# Mutations in an antibody Fv directed at a mimivirus KilA-N domain

The target is the KilA-N domain of putative KilA-N domain-containing protein L33 from Acanthamoeba polyphaga mimivirus.

Target sequence: RYTKCQYCDIYIIIDNENGYINITSLCSIISKKIGKEKTFKQWKKNKTSKEQVEEMAKLEKISEKKLFIDICSGPKKMQGKYIHPGLVTLVVHWISPEFAAKVSLWIEEW

Starting Fv, numbered sequentially along each chain: VH: QVQLQESGPGLVKPSQTLSLTCSFSGFSAFPYGFALGWIRQPSGKGLEWLAHIARKDKKYYNPSLKSRLTISKDTSKNQVSLKITSVTAADTAVYFCARVNRLARLIVSWGQGTLVTVSS VL: DIQMTQSTSSLSASVGDRVTITCRASQSIRNRLNWYQQKPGKAVKLLIYWASNLESGVPSRFSGSGSGTDYTLTISSLQQEDFATYFCQQLSRGRITFGQGTKLEIK

Predicted structure:
Amino acid sequence: RYTKCQYCDIYIIIDNENGYINITSLCSIISKKIGKEKTFKQWKKNKTSKEQVEEMAKLEKISEKKLFIDICSGPKKMQGKYIHPGLVTLVVHWISPEFAAKVSLWIEEW
Amino acid sequence: QVQLQESGPGLVKPSQTLSLTCSFSGFSAFPYGFALGWIRQPSGKGLEWLAHIARKDKKYYNPSLKSRLTISKDTSKNQVSLKITSVTAADTAVYFCARVNRLARLIVSWGQGTLVTVSS
Amino acid sequence: DIQMTQSTSSLSASVGDRVTITCRASQSIRNRLNWYQQKPGKAVKLLIYWASNLESGVPSRFSGSGSGTDYTLTISSLQQEDFATYFCQQLSRGRITFGQGTKLEIK
């Protein structure tokens, strides 16, 4: 069960059962808009990213493995890697500072 | 399966405190961007949002009612509670527990509601 | 706070009719407008989110449109089960407001 919501010129897919966000889809959307391929797998390999994942796991008091969920079944459009929402801004910032600013403004309205 | 179950007193006398409890299951308690809260509906009238509570004990109240409302959560029991002080007949309503997706700015789940009547 | 106004409190219609329900926000809400259906004895149901997105499992005769401050919910061919009360809703700055509701009744 998923919510797809539009923000600026991108959309975000949220898994309503756990609050995790489809980062595969989001990376793909932003990559097309900036004309450069940047994927979650690439982000995850960076040294800084590994430190951020470790710190998020400590703050949330869960294992690093539980920050990610692979969904390989159900509607094809909803499949992909889903991540803890606390990591989303970090990934988007790495892809595009412009889109990171947009996401930050969305969160500020909270 | 996501479930929200309201529990309330049914009948409350004027000037007393109305206490409501929502028990929930089928989802993570308070993931980032999500909240649990309360919406009420007097008979034949519209929906009125009261309050919701999110992770890190963040609380949001309807400003017109804020002085009378207290929302709290008990994560160990999977419960969220609302208290309304100094009730009058105007507080007679069906009270719904609701799960809010604040990222999407919508309510993803509603309980069936529980009627509370304020009467002498 | 952002006020939501549904100027029509009740609307009479027949099965097969095309029905339009309107909702106006006191300031722009940038298409972050949701529609809900309420029937007695049943849980409130999300129909349309973000002005025009159809929730999963909702019949295609329901559609939403609008932008800025003015939004509409349309039922293209009214069915018996569509007689209900319809509410618009927004959330901003952690606060939720609803329109007054529009009750759709059998003519």
């Amino acid at each position: 069960r998923y919510t797809k919501c539009q923000y600026c010129d991108i959309y975000i897919i949220i898994d309503n059962e756990n609050g995790y966000i489809n980062i595969t889809s989001l990376c793909s959307i932003i990559s097309k808009k900036i004309g450069k391929e940047k994927t979650f797998k690439q982000w995850k390999k960076n040294k800084t990213s590994k430190e951020q994942v470790e710190e998020m796991a400590k703050l949330e008091k869960i294992s690093e493995k539980k920050l990610f969920i692979d969904i390989c079944s159900g509607p094809k459009k909803m499949q992909g890697k889903y991540i803890h929402p606390g990591l989303v801004t970090l990934v988007v910032h790495w892809i595009s500072p412009e889109f990171a600013a947009k996401v930050s403004l969305w969160i500020e309205e909270w | 399966q996501v479930q929200l179950q309201e529990s309330g007193p049914g009948l409350v006398k004027p000037s007393q405190t109305l206490s409501l409890t929502c028990s929930f299951s089928g989802f993570s308690a308070f993931p980032y961007g999500f909240a649990l809260g309360w919406i009420r509906q007097p008979s034949g009238k519209g929906l009125e949002w009261l309050a919701h509570i999110a992770r890190k004990d963040k609380k949001y109240y309807n400003p017109s009612l804020k002085s009378r409302l207290t929302i709290s959560k008990d994560t160990s029991k999977n419960q969220v509670s609302l208290k309304i002080t100094s009730v009058t007949a105007a507080d007679t309503a069906v009270y719904f527990c609701a799960r809010v997706n604040r990222l999407a700015r919508l309510i993803v789940s509603w309980g069936q509601g529980t009627l509370v009547t304020v009467s002498s | 706070d952002i006020q939501m106004t549904q100027s029509t409190s009740s609307l009479s219609a027949s099965v097969g009719d095309r029905v339009t329900i309107t909702c106006r926000a006191s300031q722009s809400i940038r298409n972050r407008l949701n529609w809900y259906q309420q029937k007695p004895g049943k849980a409130v149901k999300l129909l349309i989110y973000w002005a025009s997105n159809l929730e999963s499992g909702v019949p295609s005769r329901f559609s939403g449109s609008g932008s800025g401050t003015d939004y509409t919910l349309t039922i293209s061919s009214l069915q018996q089960e569509d007689f209900a009360t319809y509410f618009c809703q927004q959330l901003s700055r952690g606060r939720i407001t609803f329109g007054q509701g529009t009750k759709l009744e059998i003519k």

All structures and binding effects described here are computed, and none has been measured.

## Trial 1: VH R102→L

When introduced into the starting Fv, VH R102→L greatly improves predicted binding. The starting Fv cannot be placed reliably on the target, whereas the mutant docks with this CDR-H3 leucine against target W110. A compact, nonpolar side chain plausibly suits the indole ring better than a long, charged one. The mutant becomes the reference, the design on which further mutations are made and judged.

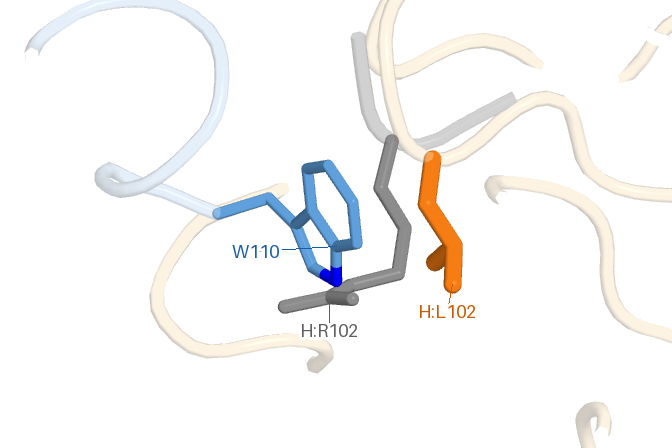
VH R102→L beside target W110, with the old side chain in gray, the new in orange and the target in blue. In every panel, a dashed line is a polar contact in that particular model; some don't hold up in repeat predictions, and the text doesn't count them.

## Trial 2: VH N101→H

Variant VH N101→H behaves in the model as a compromised binder. Like asparagine, histidine at this CDR-H3 position hydrogen-bonds to target N16, and it also reaches target I14. However, VH F34 loses I14, and VH S28 loses its backbone hydrogen bond with target E17. The larger ring may displace CDR-H1, at a cost that new contacts elsewhere do not repay. Asparagine is retained.

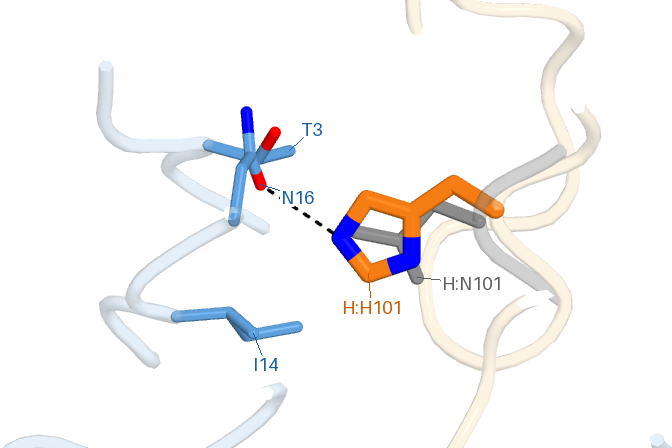
VH N101→H with target T3, I14 and N16.

## Trial 3: VL R93→I

With VL R93→I, the predicted affinity for the target falls slightly. Both side chains at this CDR-L3 position only graze target E109 and W110, so local contacts explain little. Elsewhere, gains at target E109 and Y7 accompany lost packing on target W106 and I107. The reference is unchanged.

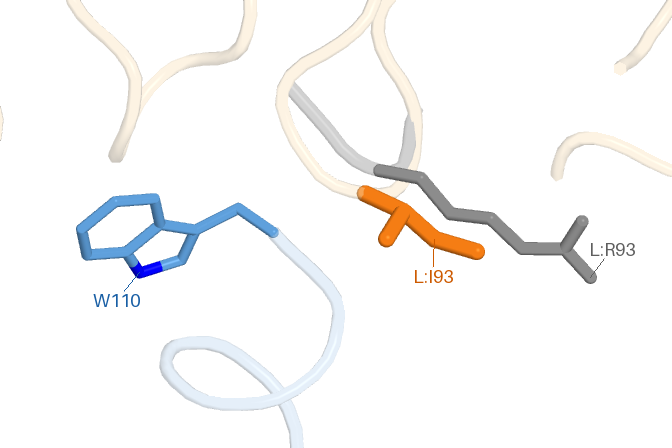
VL R93→I beside target W110.

## Trial 4: VH S28→H, VL W50→M and VL G94→R

Introduced together, VH S28→H, VL W50→M and VL G94→R have no appreciable effect on predicted binding. The CDR-H1 histidine keeps the backbone hydrogen bond with target E17 and adds packing against target E17 and N18. The CDR-L2 methionine gives up most of tryptophan's contact with target C5 and Q6, while VL position 94 stays at the fringe of target W110. Gains and losses may cancel, and none of the mutations is kept.

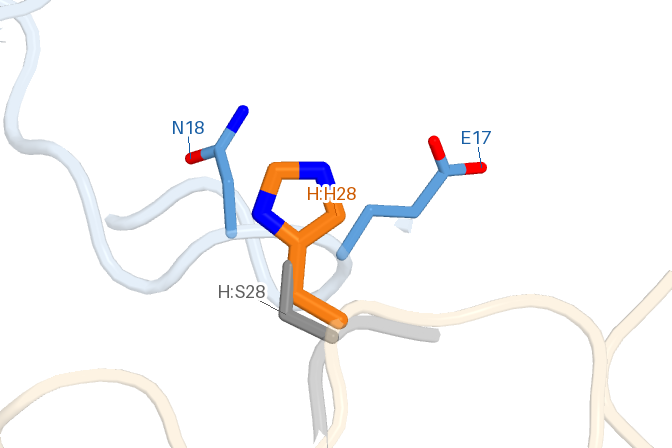
VH S28→H with target E17 and N18.

## Trial 5: VH P31→L

Variant VH P31→L is predicted to be a weaker binder. Leucine rests against target N18, as proline does, but its CDR-H1 neighbours lose contacts: VH S28 with target E17, VH Y32 with target I107 and VH F34 with target I14. Proline restricts the backbone, so its removal may let the loop shift in this setting. The reference stands.

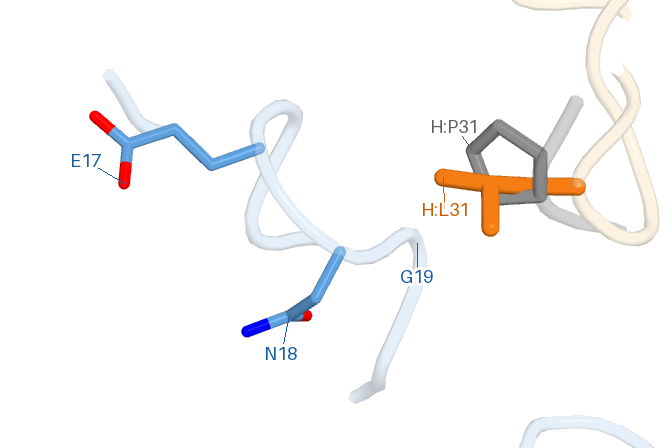
VH P31→L with target E17, N18 and G19.

## Trial 6: VH N101→Q

With VH N101→Q, the computed affinity falls. Glutamine carries the same amide one methylene farther out, and the hydrogen bond to target N16 disappears. VH S28 again loses its bond with target E17. Since histidine also fares worse despite bonding to target N16, the short length of asparagine appears to matter, and it stays in place.

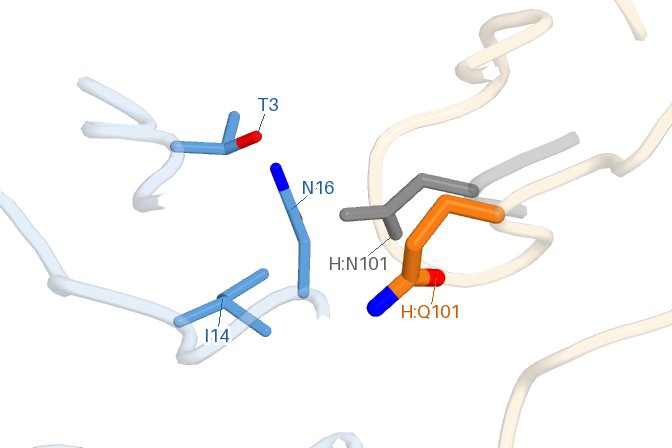
VH N101→Q with target T3, I14 and N16.

## Trial 7: VH Y32→V

When introduced into the reference, VH Y32→V leaves modelled binding essentially unchanged. The CDR-H1 tyrosine lies against target P85, I107 and W110, whereas valine reaches only P85. The extra aromatic contacts may be worth little, or may be offset by a new backbone hydrogen bond between VL R93 and target E109. The mutation is not adopted.

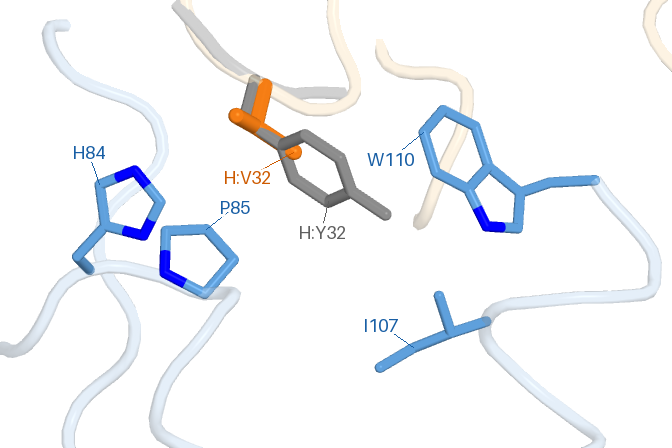
VH Y32→V with target H84, P85, I107 and W110.

## Trial 8: VH Y32→Q

Variant VH Y32→Q is computed to bind about as well as the reference. Glutamine, like valine, keeps only the contact with target P85. Aromatic, branched and polar side chains thus perform similarly, suggesting a tolerant position. Tyrosine remains.

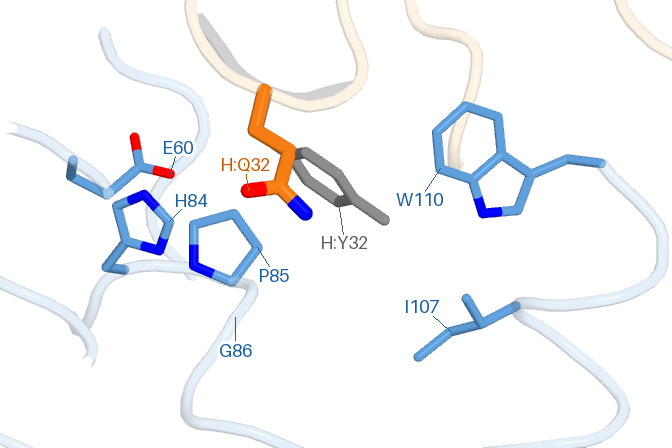
VH Y32→Q with nearby target residues, including P85, I107 and W110.

## Trial 9: VH Y60→F

With VH Y60→F, the predicted affinity stays about where it was. Without its hydroxyl, this CDR-H2 ring goes from brushing target W110 to packing against it, while VH Y32 loses contact with the same tryptophan. One aromatic contact seems to replace another, and the reference is kept.

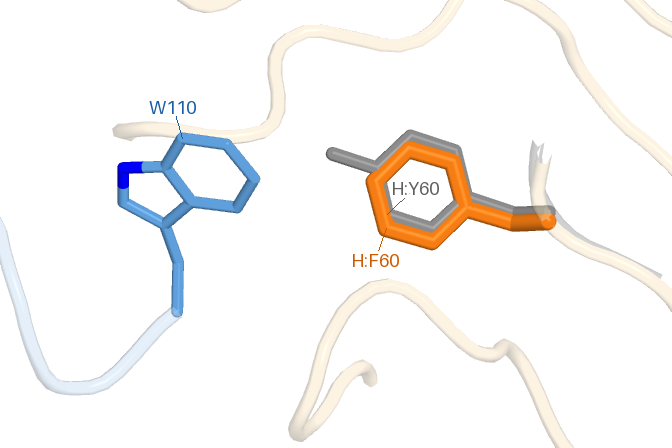
VH Y60→F beside target W110.

## Trial 10: VH P31→L, V100→I and V108→L

In combination, VH P31→L, V100→I and V108→L slightly improve predicted binding. In CDR-H3, the longer VH L108 settles against target N16, which valine scarcely reaches, while VH position 100 makes no persistent target contact before or after. VH L31 keeps the contact with target N18, and the CDR-H1 losses of trial 5 recur. Because VH P31→L is unfavorable alone, one or both CDR-H3 mutations probably compensate, but their effects are not separated. All three enter the reference.

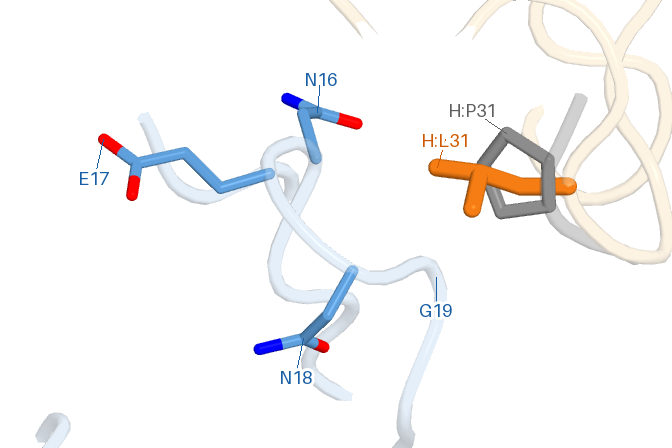
VH P31→L with target N16, E17, N18 and G19.

## Trial 11: VH L103→W

Variant VH L103→W behaves in the model as an improved binder. In the reference, this CDR-H3 leucine packs only against target W110. Tryptophan spans target strand residues C5, I12, I14 and I21, helix residues W106 and I107, and W110, and its backbone hydrogen-bonds to W106. The broad indole appears to fill a hydrophobic pocket between strands and helix more completely than leucine can. VH F34 also regains target I14. The mutation is carried forward.

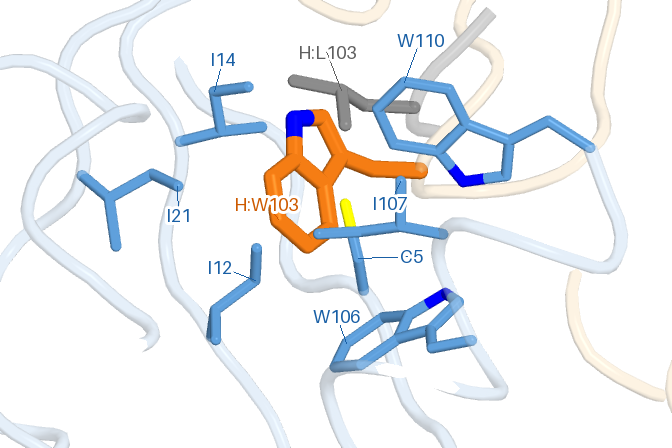
VH L103→W with target C5, I12, I14, I21, W106, I107 and W110.

## Trial 12: VH R55→Y

With VH R55→Y, the expected affinity falls. The CDR-H2 arginine forms a salt bridge with target E60, which tyrosine replaces with a hydrogen bond. The salt bridge between VL R32 and target E109 is lost as well. A neutral hydroxyl is probably a poorer partner for the carboxylate than a positive charge, and arginine is retained.

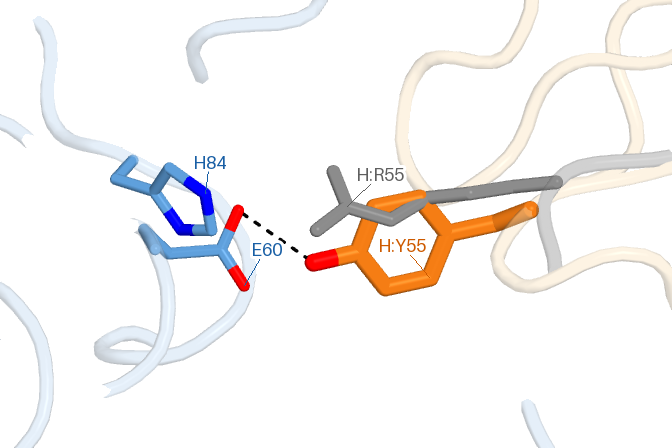
VH R55→Y with target E60 and H84.

## Trial 13: VH R105→Q

When introduced into the reference, VH R105→Q has little effect on computed binding. The salt bridge from this CDR-H3 position to target E109 gives way to a glancing contact, while VL Y49 gains contacts with target T3 and K4. VL R30 and VL R32 also pair with target E109, which may make this arginine dispensable. The mutation is not kept.

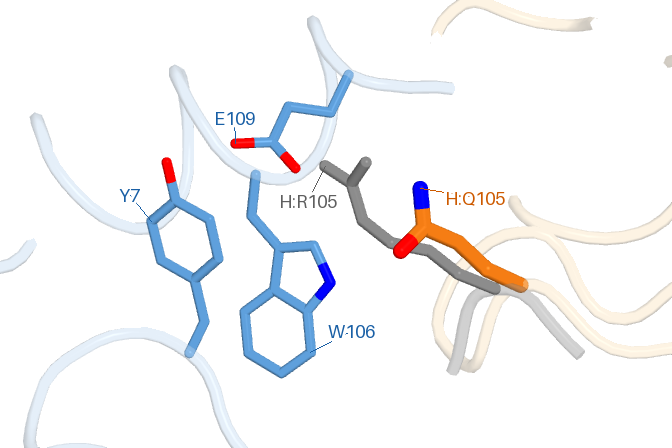
VH R105→Q with target Y7, W106 and E109.

## Trial 14: VH L102→M, W103→L and L108→G

The variant carrying VH L102→M, W103→L and L108→G is predicted to be a severely compromised binder, with no dependable docked arrangement. The mutations alter the side chain facing target W110, shrink the one in the hydrophobic pocket and remove the one resting on target N16. Glycine may also loosen CDR-H3. Earlier designs dock with VH L103, so that reversal is unlikely to be the whole explanation. The set is discarded.

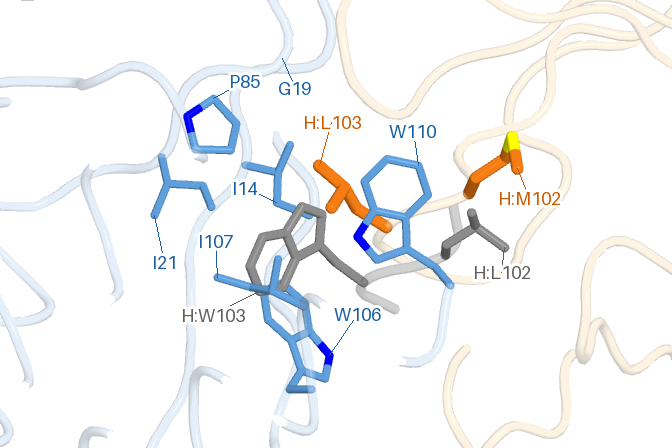
VH W103→L and L102→M with target residues including I14, I21, W106, I107 and W110.

## Trial 15: VL Y49→D, W50→T and G94→K

With VL Y49→D, W50→T and G94→K, the modelled affinity holds roughly steady. VL framework position 49 remains at the edge of target K4, and threonine preserves the packing against target Q6. Lysine trades glycine's backbone hydrogen bond with target W110 for packing on that residue. Neither of the replaced aromatic rings appears essential in this combination. The reference is unchanged.

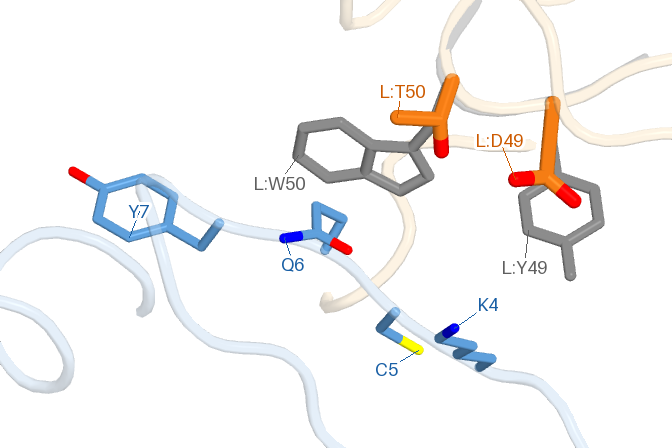
VL W50→T and Y49→D with target K4, C5, Q6 and Y7.

## Trial 16: VH L31→T, VH A104→I and VL R30→V

Together, VH L31→T, VH A104→I and VL R30→V greatly impair predicted binding, and the Fv can no longer be positioned with confidence. In the reference, VH L31 lies against target N18 and G19, VH A104 meets target C5, and VL R30 forms a salt bridge with target E109. A branched isoleucine next to VH W103 could crowd the pocket entrance, but this trial cannot assign the loss to one mutation. None is retained.

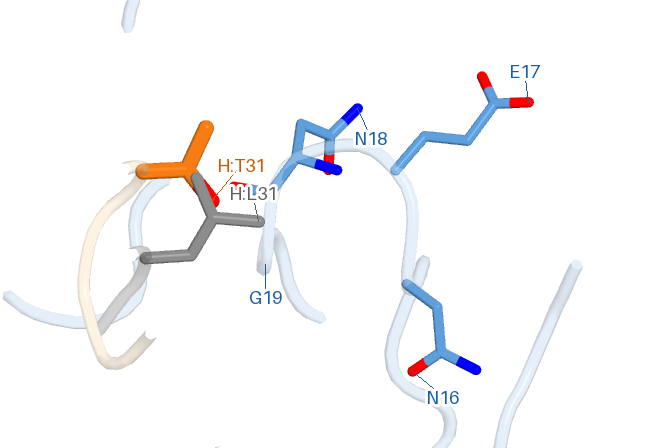
VH L31→T with target N16, E17, N18 and G19.

## Trial 17: VL R30→V

Variant VL R30→V behaves in the model as a binder equivalent to the reference. The CDR-L1 valine makes no lasting target contact, and the salt bridges to target E109 from both this position and VH R105 are lost. This tolerance suggests that the loss in trial 16 involves VH L31→T, VH A104→I or both. Arginine stays.

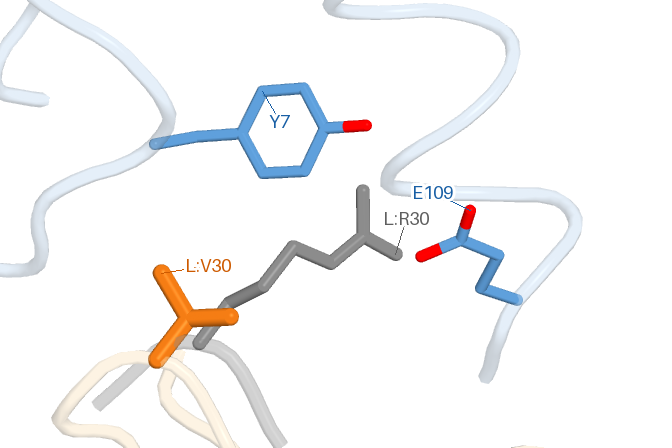
VL R30→V with target Y7 and E109.

## Trial 18: VL G94→R

With VL G94→R, the predicted affinity probably falls. Arginine lies against target W110 and hydrogen-bonds to its backbone, but the main-chain bonds from VL G94 to target W110 and from VL R93 to target E109 are lost. Glycine may ease this close backbone approach. Any preference seems to depend on context, since arginine and lysine are tolerated here in the combinations of trials 4 and 15. Glycine is retained.

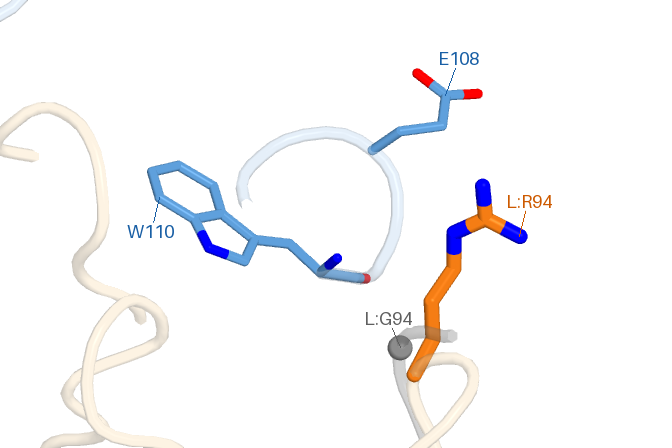
VL G94→R with target E108 and W110.

## The Fv with VH P31→L, V100→I, R102→L, L103→W and V108→L

The best design is the reference established in trial 11, with five VH mutations and an unchanged VL. It is predicted to bind far better than the starting Fv, although confidence in its modelled interface is moderate.

Final Fv: VH: QVQLQESGPGLVKPSQTLSLTCSFSGFSAFLYGFALGWIRQPSGKGLEWLAHIARKDKKYYNPSLKSRLTISKDTSKNQVSLKITSVTAADTAVYFCARINLWARLILSWGQGTLVTVSS VL: DIQMTQSTSSLSASVGDRVTITCRASQSIRNRLNWYQQKPGKAVKLLIYWASNLESGVPSRFSGSGSGTDYTLTISSLQQEDFATYFCQQLSRGRITFGQGTKLEIK

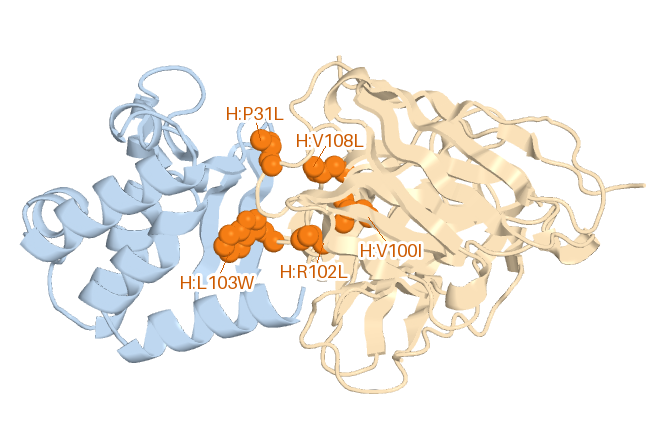
The final complex, with the target in pale blue, the Fv in pale orange and side chains that differ from the start as orange spheres.

The predictions favor an interface centred on hydrophobic CDR-H3 residues: leucine at VH 102 against target W110, and tryptophan at VH 103 between the target's strands and its W106–I107 helical surface. Around this core, they favor a short asparagine at VH 101 facing target N16 and a positive charge at VH 55 facing target E60. Leucine at VH 108 and a small residue at VH 104 are supported only by combined mutations, and glycine at VL 94 only tentatively.

VH 32 tolerates varied side chains, and either VH R105 or VL R30 can be replaced individually despite pairing with target E109. The predictions argue against arginine at VH 102, a larger residue at VH 101, loss of the charge at VH 55, and stripping bulk from several CDR-H3 contact positions at once.